Designing a minibinder for the START domain of rat Rho GTPase-activating protein 7

The binder covers a helix on this START domain, along with neighboring loops and part of a strand, a surface of mixed aromatic, polar and charged side chains. The structures and all effects on binding described here are computed, not measured.

Target sequence: SNDQPADYRHFLQDCVDGLFKEVKEKFKGWVSYPTSEQAELSYKKVSEGPPLRLWRATIEVPAAPEEILKRLLKEQHLWDVDLLDSKVIEILDSQTEIYQYVQNSMAPHPARDYVVLRTWRTNLPRGACALLFTSVDHDRAPVAGVRVNVLLSRYLIEPCGSGKSKLTYMCRADLRGHMPEWYTKSFGHLCAAEVVKIRDSFSNQSTE

Starting binder: MELTIREMAKEYRRLARELDAAEDNGASPEEIRAAAQRLFEFMMENGILPSGVYALGMSPEELEEWLAIVEELEAEEE

Computed backbone of the complex, before any changes:
Amino acid sequence: SNDQPADYRHFLQDCVDGLFKEVKEKFKGWVSYPTSEQAELSYKKVSEGPPLRLWRATIEVPAAPEEILKRLLKEQHLWDVDLLDSKVIEILDSQTEIYQYVQNSMAPHPARDYVVLRTWRTNLPRGACALLFTSVDHDRAPVAGVRVNVLLSRYLIEPCGSGKSKLTYMCRADLRGHMPEWYTKSFGHLCAAEVVKIRDSFSNQSTE
Amino acid sequence: MELTIREMAKEYRRLARELDAAEDNGASPEEIRAAAQRLFEFMMENGILPSGVYALGMSPEELEEWLAIVEELEAEEE
């Protein structure tokens, strides 16, 4: 086996350690970007790896951080209207797993699939929660569409009073395959729409 | 007068190239935002802003035509 899963803990912890610093950066290359959504959107150019932008979308969600984390981890079907399938491939520890999901796409483009190493944290400073994920290969997760390469995407969920949270989504991904420039040009708007969909999933549920 | 699909695609390409130029030439954040706003508003106004599974105000046939024209225009700009 060429897989080195024991090293994932150091890699992921380094990513977690850097997350608050990244969220707090306000002017270091960030460009504010328009959206019709009730979310804040910005991007910056990243010098490492492929020339793909890092997008950051922020929204207020009327739920506690752990409720939002549960929605992200266990209830993707409630907010991801494009979701076709999802499956936990392997549990690595109590806060880390390999997860596969498949999203519908525009015809004639095939569905996109994702296989990610993802880790989450609760009880971070000030009561925050986090979810981070990056693409990996896994023998039990064969390609089920065009395989997206998530370089490192993250959510930070911070309580902001009155039972509400500030949800920040940072996204950097290579969608792979042929995608029309029109779609990729709109990717920032799609990221903002994503956090709006997450927020709206709580507006339609009075018992959870 | 309403725009044909080809006219929409040409204007979309023009606005997209203006945004690319602003970003490539290192324009101020305000100028980049303004170029992006013009592109975004045009796409919204004409029902050509992607969402989810590309749920637009277009029929499947109109979407196919849109994609073909946009790809044609992209190829000509090389």

The binder has three helices, with a long loop between the second and third. Each round makes one substitution in the template, the best design so far.

What does histidine in place of the binder's Phe40 do? Result: It is predicted to destabilize the complex greatly. Phe40, on helix 2, rests against the target's Thr35, Ser36 and His189, while the variant cannot be placed reliably. A smaller, more polar ring probably fills this space poorly.

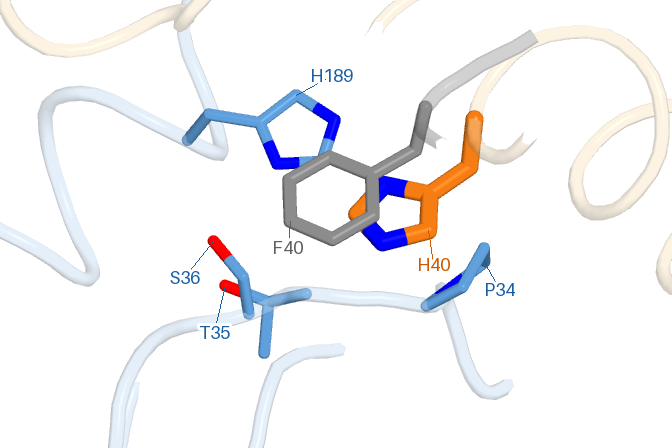
Histidine in place of Phe40 near the target's Thr35, Ser36 and His189, with the old side chain gray, the new one orange and target residues blue. Dashes in these pictures mark polar contacts in a single prediction; the text goes by what most predictions agree on, which may be fewer bonds.

How does valine in place of the binder's Arg33 fare? Result: Strong destabilization is predicted. This helix 2 arginine hydrogen-bonds to the target's Ser32, which valine's side chain cannot do. That loss may be why no dependable binding arrangement emerges.

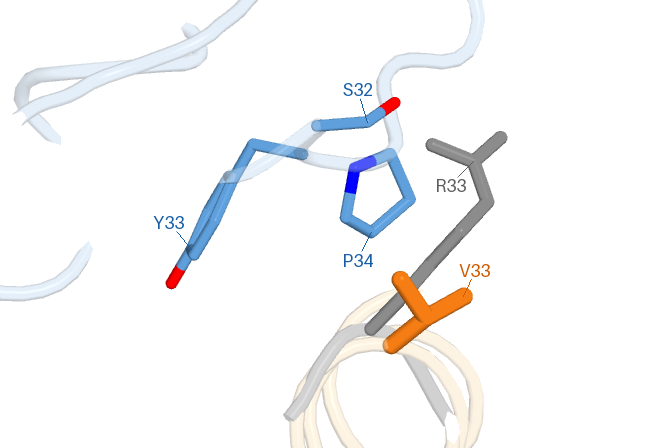
Valine in place of Arg33, overlaid on the template's pose beside the target's Ser32, Tyr33 and Pro34.

What about phenylalanine in place of Gln37, also on helix 2? Result: The complex is predicted to be much less stable. Glutamine lies against the target's Pro34, and the variant's position is uncertain. A rigid ring may fit badly, but the contacts do not settle the cause.

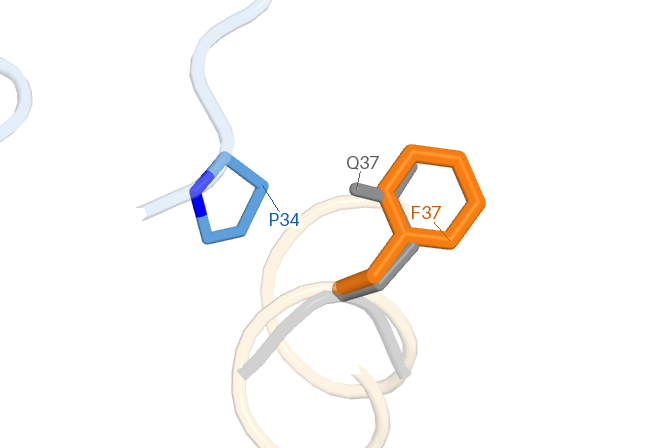
Phenylalanine in place of Gln37, overlaid on the template's pose beside the target's Pro34.

What follows from lysine in place of Arg13 on helix 1? Result: This is predicted to stabilize the complex, and the variant becomes the template. Both residues form a salt bridge with the target's Glu181. The binder's Arg17 now pairs with Glu181 too, and its Arg33 meets the target's Tyr33, though Gln37, Leu63 and Leu67 lose some packing. The benefit may come from these wider adjustments.

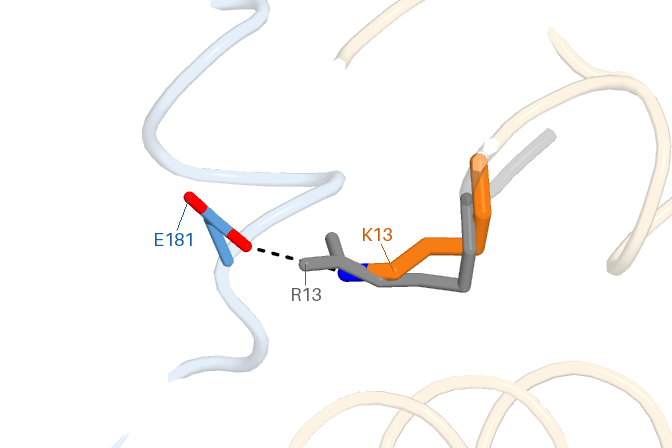
Lysine in place of Arg13, with the target's Glu181.

How does serine in place of Val53, in the binder's long loop, perform? Result: Stabilization is predicted, so Ser53 joins Lys13 in the template. Like valine, serine contacts the target's Asn104 and Ser105, but it adds side-chain and backbone hydrogen bonds to Asp82. A small hydroxyl group seems well suited to this polar patch. The binder's Leu67 and Val70 also settle against the target's Pro180.

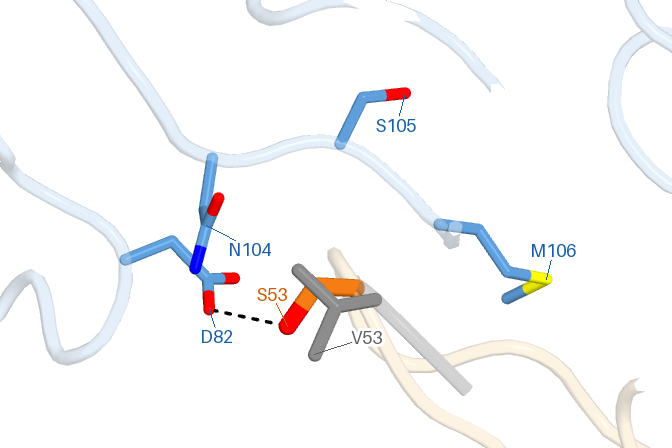
Serine in place of Val53, with the target's Asp82, Asn104 and Ser105.

What happens with glycine in place of the loop's Leu49? Result: The substitution is predicted to destabilize the complex severely. Leucine leans on the target's His189, and with glycine the binder finds no well-defined position. Removing the side chain probably both sacrifices packing and loosens the loop.

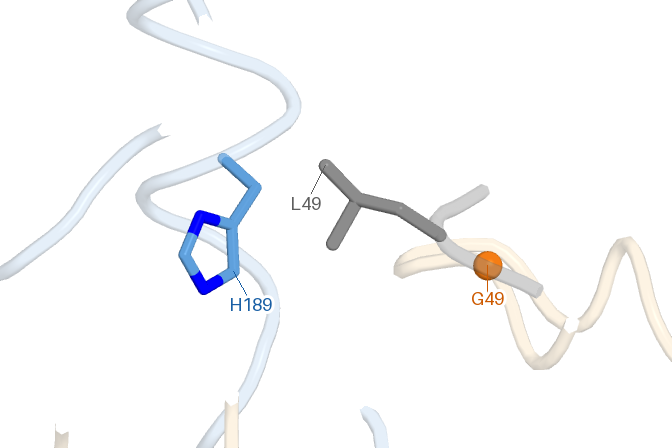
Glycine in place of Leu49, with the target's His189.

What is the effect of tyrosine in place of Trp66 on helix 3? Result: A large loss of stability is predicted. Either ring contacts the target's Trp182, but with tyrosine the binder's Leu67 leaves Met106 and its Val70 leaves Pro180. Despite new contacts elsewhere, the smaller ring may hold helix 3 less favorably.

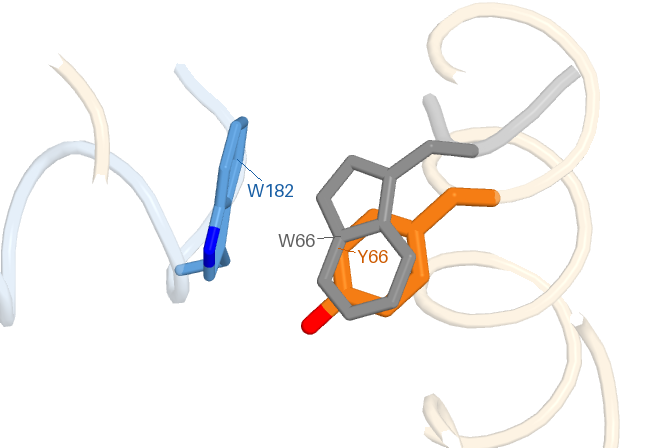
Tyrosine in place of Trp66, with the target's Trp182.

What does tryptophan in place of the loop's Tyr54 bring? Result: It is predicted to destabilize the complex. Tyrosine only grazes the target's Val81, Met106 and Lys197, and tryptophan makes no lasting contact. The binder's Glu74 also slips off Pro180. The extra bulk apparently finds nothing useful to fill.

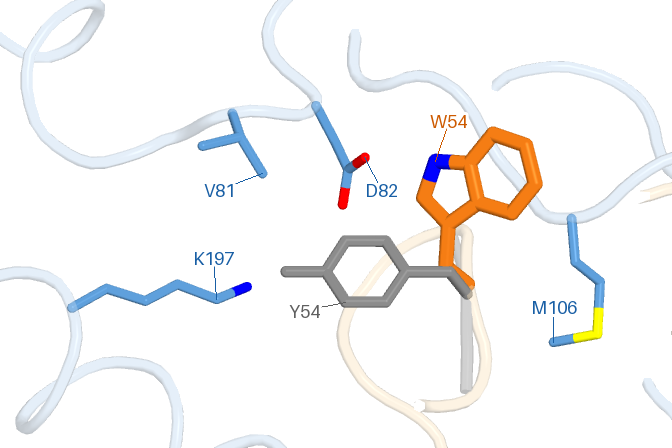
Tryptophan in place of Tyr54, with the target's Val81, Met106 and Lys197.

And serine in place of Leu67 on helix 3? Result: Predicted stability falls sharply. Leucine nestles among the target's Met106, Pro180 and Trp182, whereas serine merely brushes Trp182. The binder's Val70 and Glu74 also lose Pro180. A short polar side chain seems a poor match for this hydrophobic cluster.

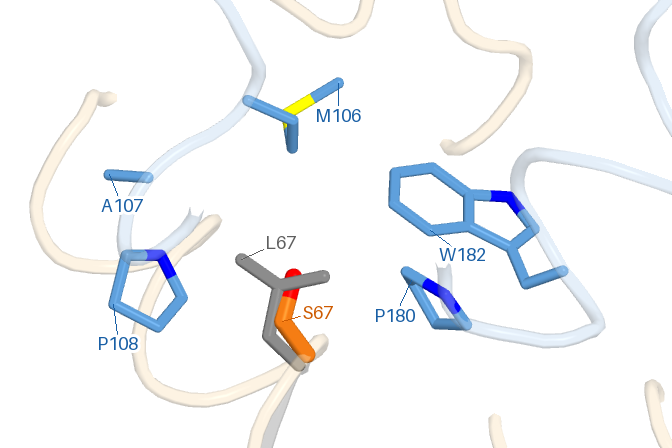
Serine in place of Leu67, with the target's Met106, Pro180 and Trp182.

How does threonine in place of the binder's Leu49 compare? Result: Destabilization is predicted, though less than with glycine. Threonine keeps the contact with the target's His189. Together, the two rounds suggest that a short side chain recovers part of what leucine's larger nonpolar one supplies.

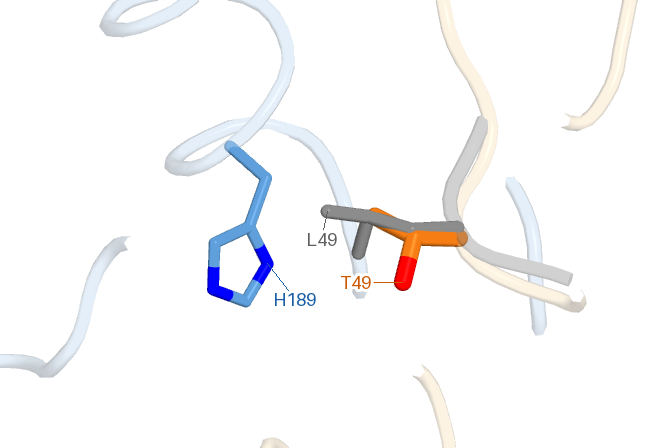
Threonine in place of Leu49, with the target's His189.

What comes of phenylalanine in place of Val70 on helix 3? Result: The complex is predicted to lose stability. Valine sits against the target's Pro180, while phenylalanine lies against Trp182 instead. The binder already surrounds Trp182, so the ring may add too little to repay the lost proline contact.

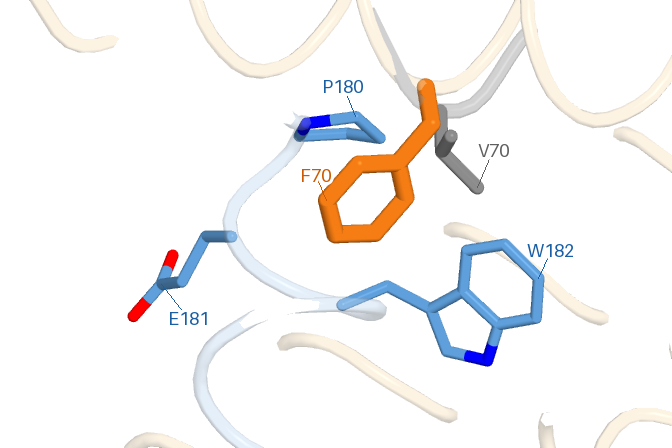
Phenylalanine in place of Val70, with the target's Pro180 and Trp182.

What does glycine in place of Ala36 on helix 2 do? Result: This is predicted to destabilize the complex. Alanine fits against the target's Tyr33 and Pro34, but glycine scarcely reaches Pro34. The binder shifts, and its Arg33 loses the Ser32 hydrogen bond and nearby packing. Alanine's methyl group probably helps seat the helix.

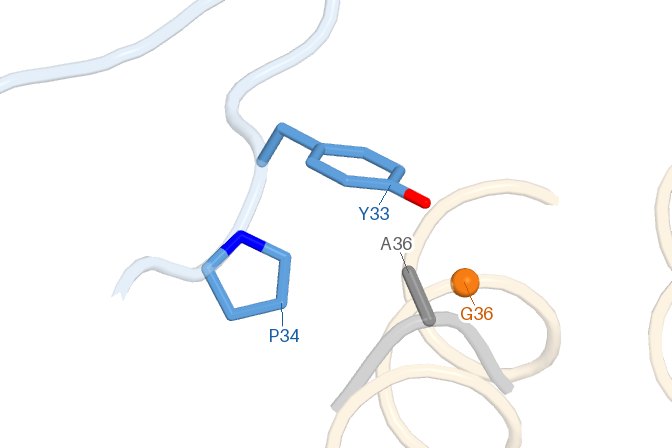
Glycine in place of Ala36, with the target's Tyr33 and Pro34.

What about lysine in place of the loop's Gly52? Result: A less stable complex is predicted. Lysine gains a salt bridge with the target's Glu194, but glycine's backbone hydrogen bond to Tyr183 disappears, as does the binder's Ser53 contact with Ser105. The loop's close fit may matter more than an added charge pair.

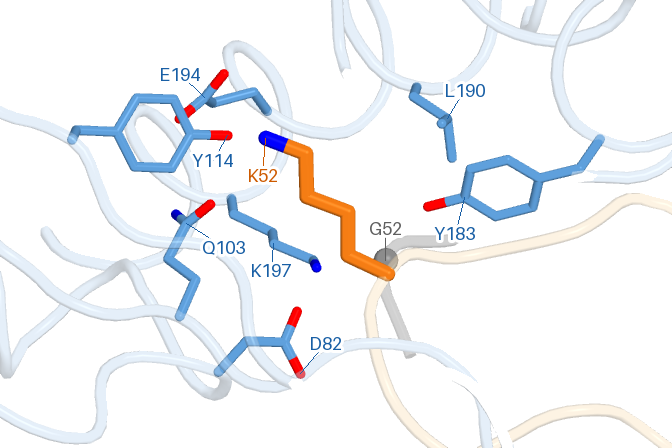
Lysine in place of Gly52, with the target's Tyr183 and Glu194.

How does leucine in place of Glu23 on helix 1 fare? Result: It is predicted to destabilize the complex heavily. Glutamate hydrogen-bonds to the target's Tyr43 and forms a salt bridge with the target's Arg53. Leucine can do neither, which plausibly explains why the variant has no trustworthy placement.

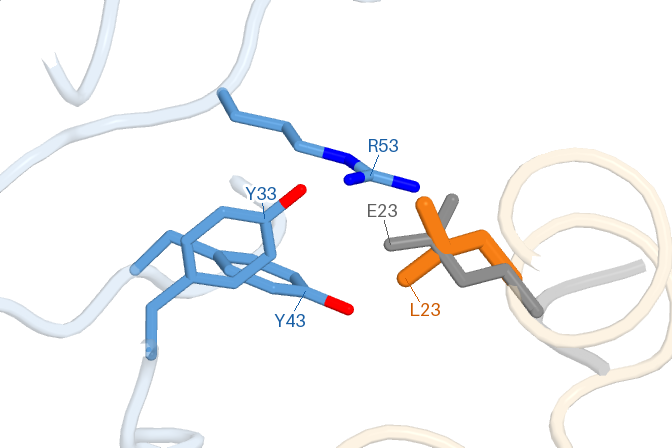
Leucine in place of Glu23, overlaid on the template's pose beside the target's Tyr43 and Arg53.

What happens with glutamate in place of the binder's Ala36? Result: The predicted destabilization is large, exceeding glycine's. Alanine's contacts with the target's Tyr33 and Pro34 give way to an unresolved binding arrangement. The site seems sized for a methyl group, with glycine too small and glutamate too long or too charged.

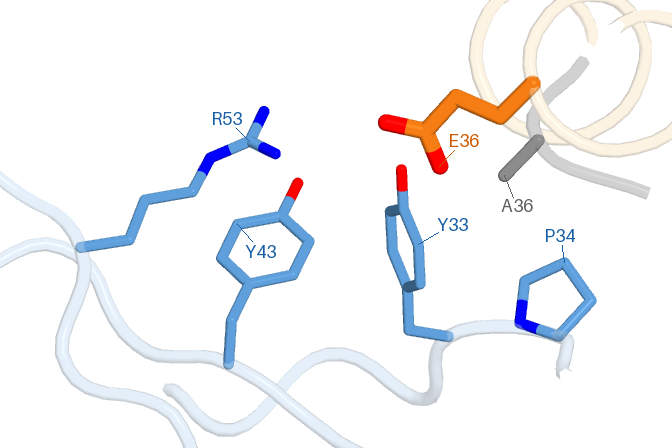
Glutamate in place of Ala36, with the target's Tyr33, Pro34, Tyr43 and Arg53.

What is the effect of leucine in place of Glu74 on helix 3? Result: The substitution is predicted to destabilize the complex. Although it sits near the like-charged Glu181 of the target, glutamate hydrogen-bonds to that residue's backbone and contacts Pro180. Leucine keeps only packing against Glu181, and the binder's Lys13 loses its salt bridge. These losses probably outweigh any relief from repulsion.

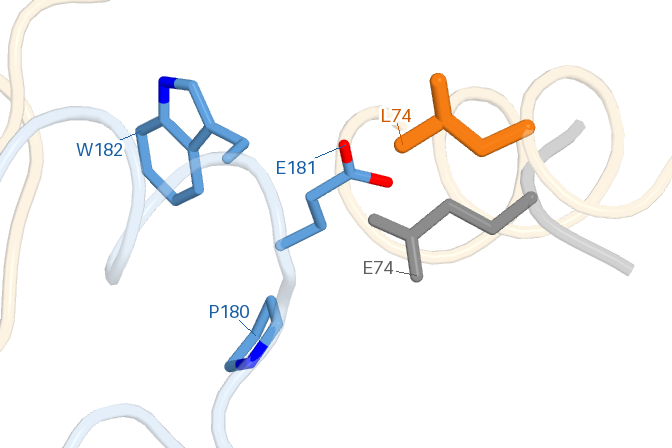
Leucine in place of Glu74, with the target's Pro180 and Glu181.

The best design overall has lysine in place of Arg13 and serine in place of Val53. Its complex is predicted to be far more stable than the starting one, and its interface is modelled with confidence.

Final binder: MELTIREMAKEYKRLARELDAAEDNGASPEEIRAAAQRLFEFMMENGILPSGSYALGMSPEELEEWLAIVEELEAEEE

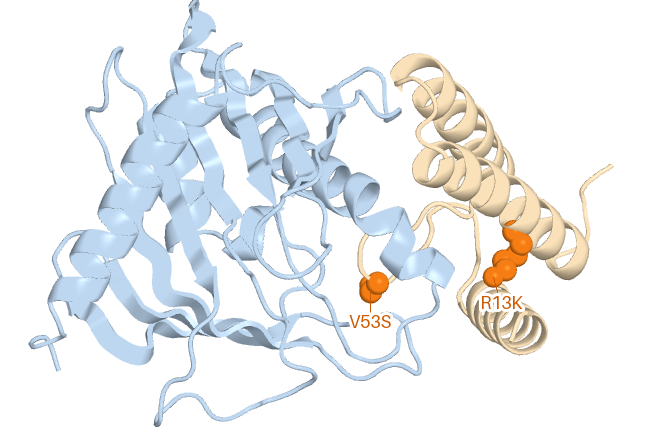
The final complex, with the target pale blue, the binder pale orange, and the changed side chains, Lys13 and Ser53, as orange spheres.

What does this target want from a binder? The predictions favor hydrophobic side chains around its Met106, Pro180 and Trp182, supplied by the binder's Trp66, Leu67 and compact Val70. At the target's His189 they favor Phe40 and Leu49, and against its Tyr33 and Pro34, the small Ala36. In the binder's loop, they favor glycine at 52 and tyrosine over tryptophan at 54.

Among polar contacts, they favor the binder's Ser53 facing Asp82, Lys13 and Glu74 facing Glu181, Arg33 facing Ser32, and Glu23 facing the target's Tyr43 and Arg53. They weigh against shrinking the hydrophobic anchors, adding bulk at binder positions 36, 37, 52, 54 or 70, and trading hydrogen-bonding side chains for nonpolar ones.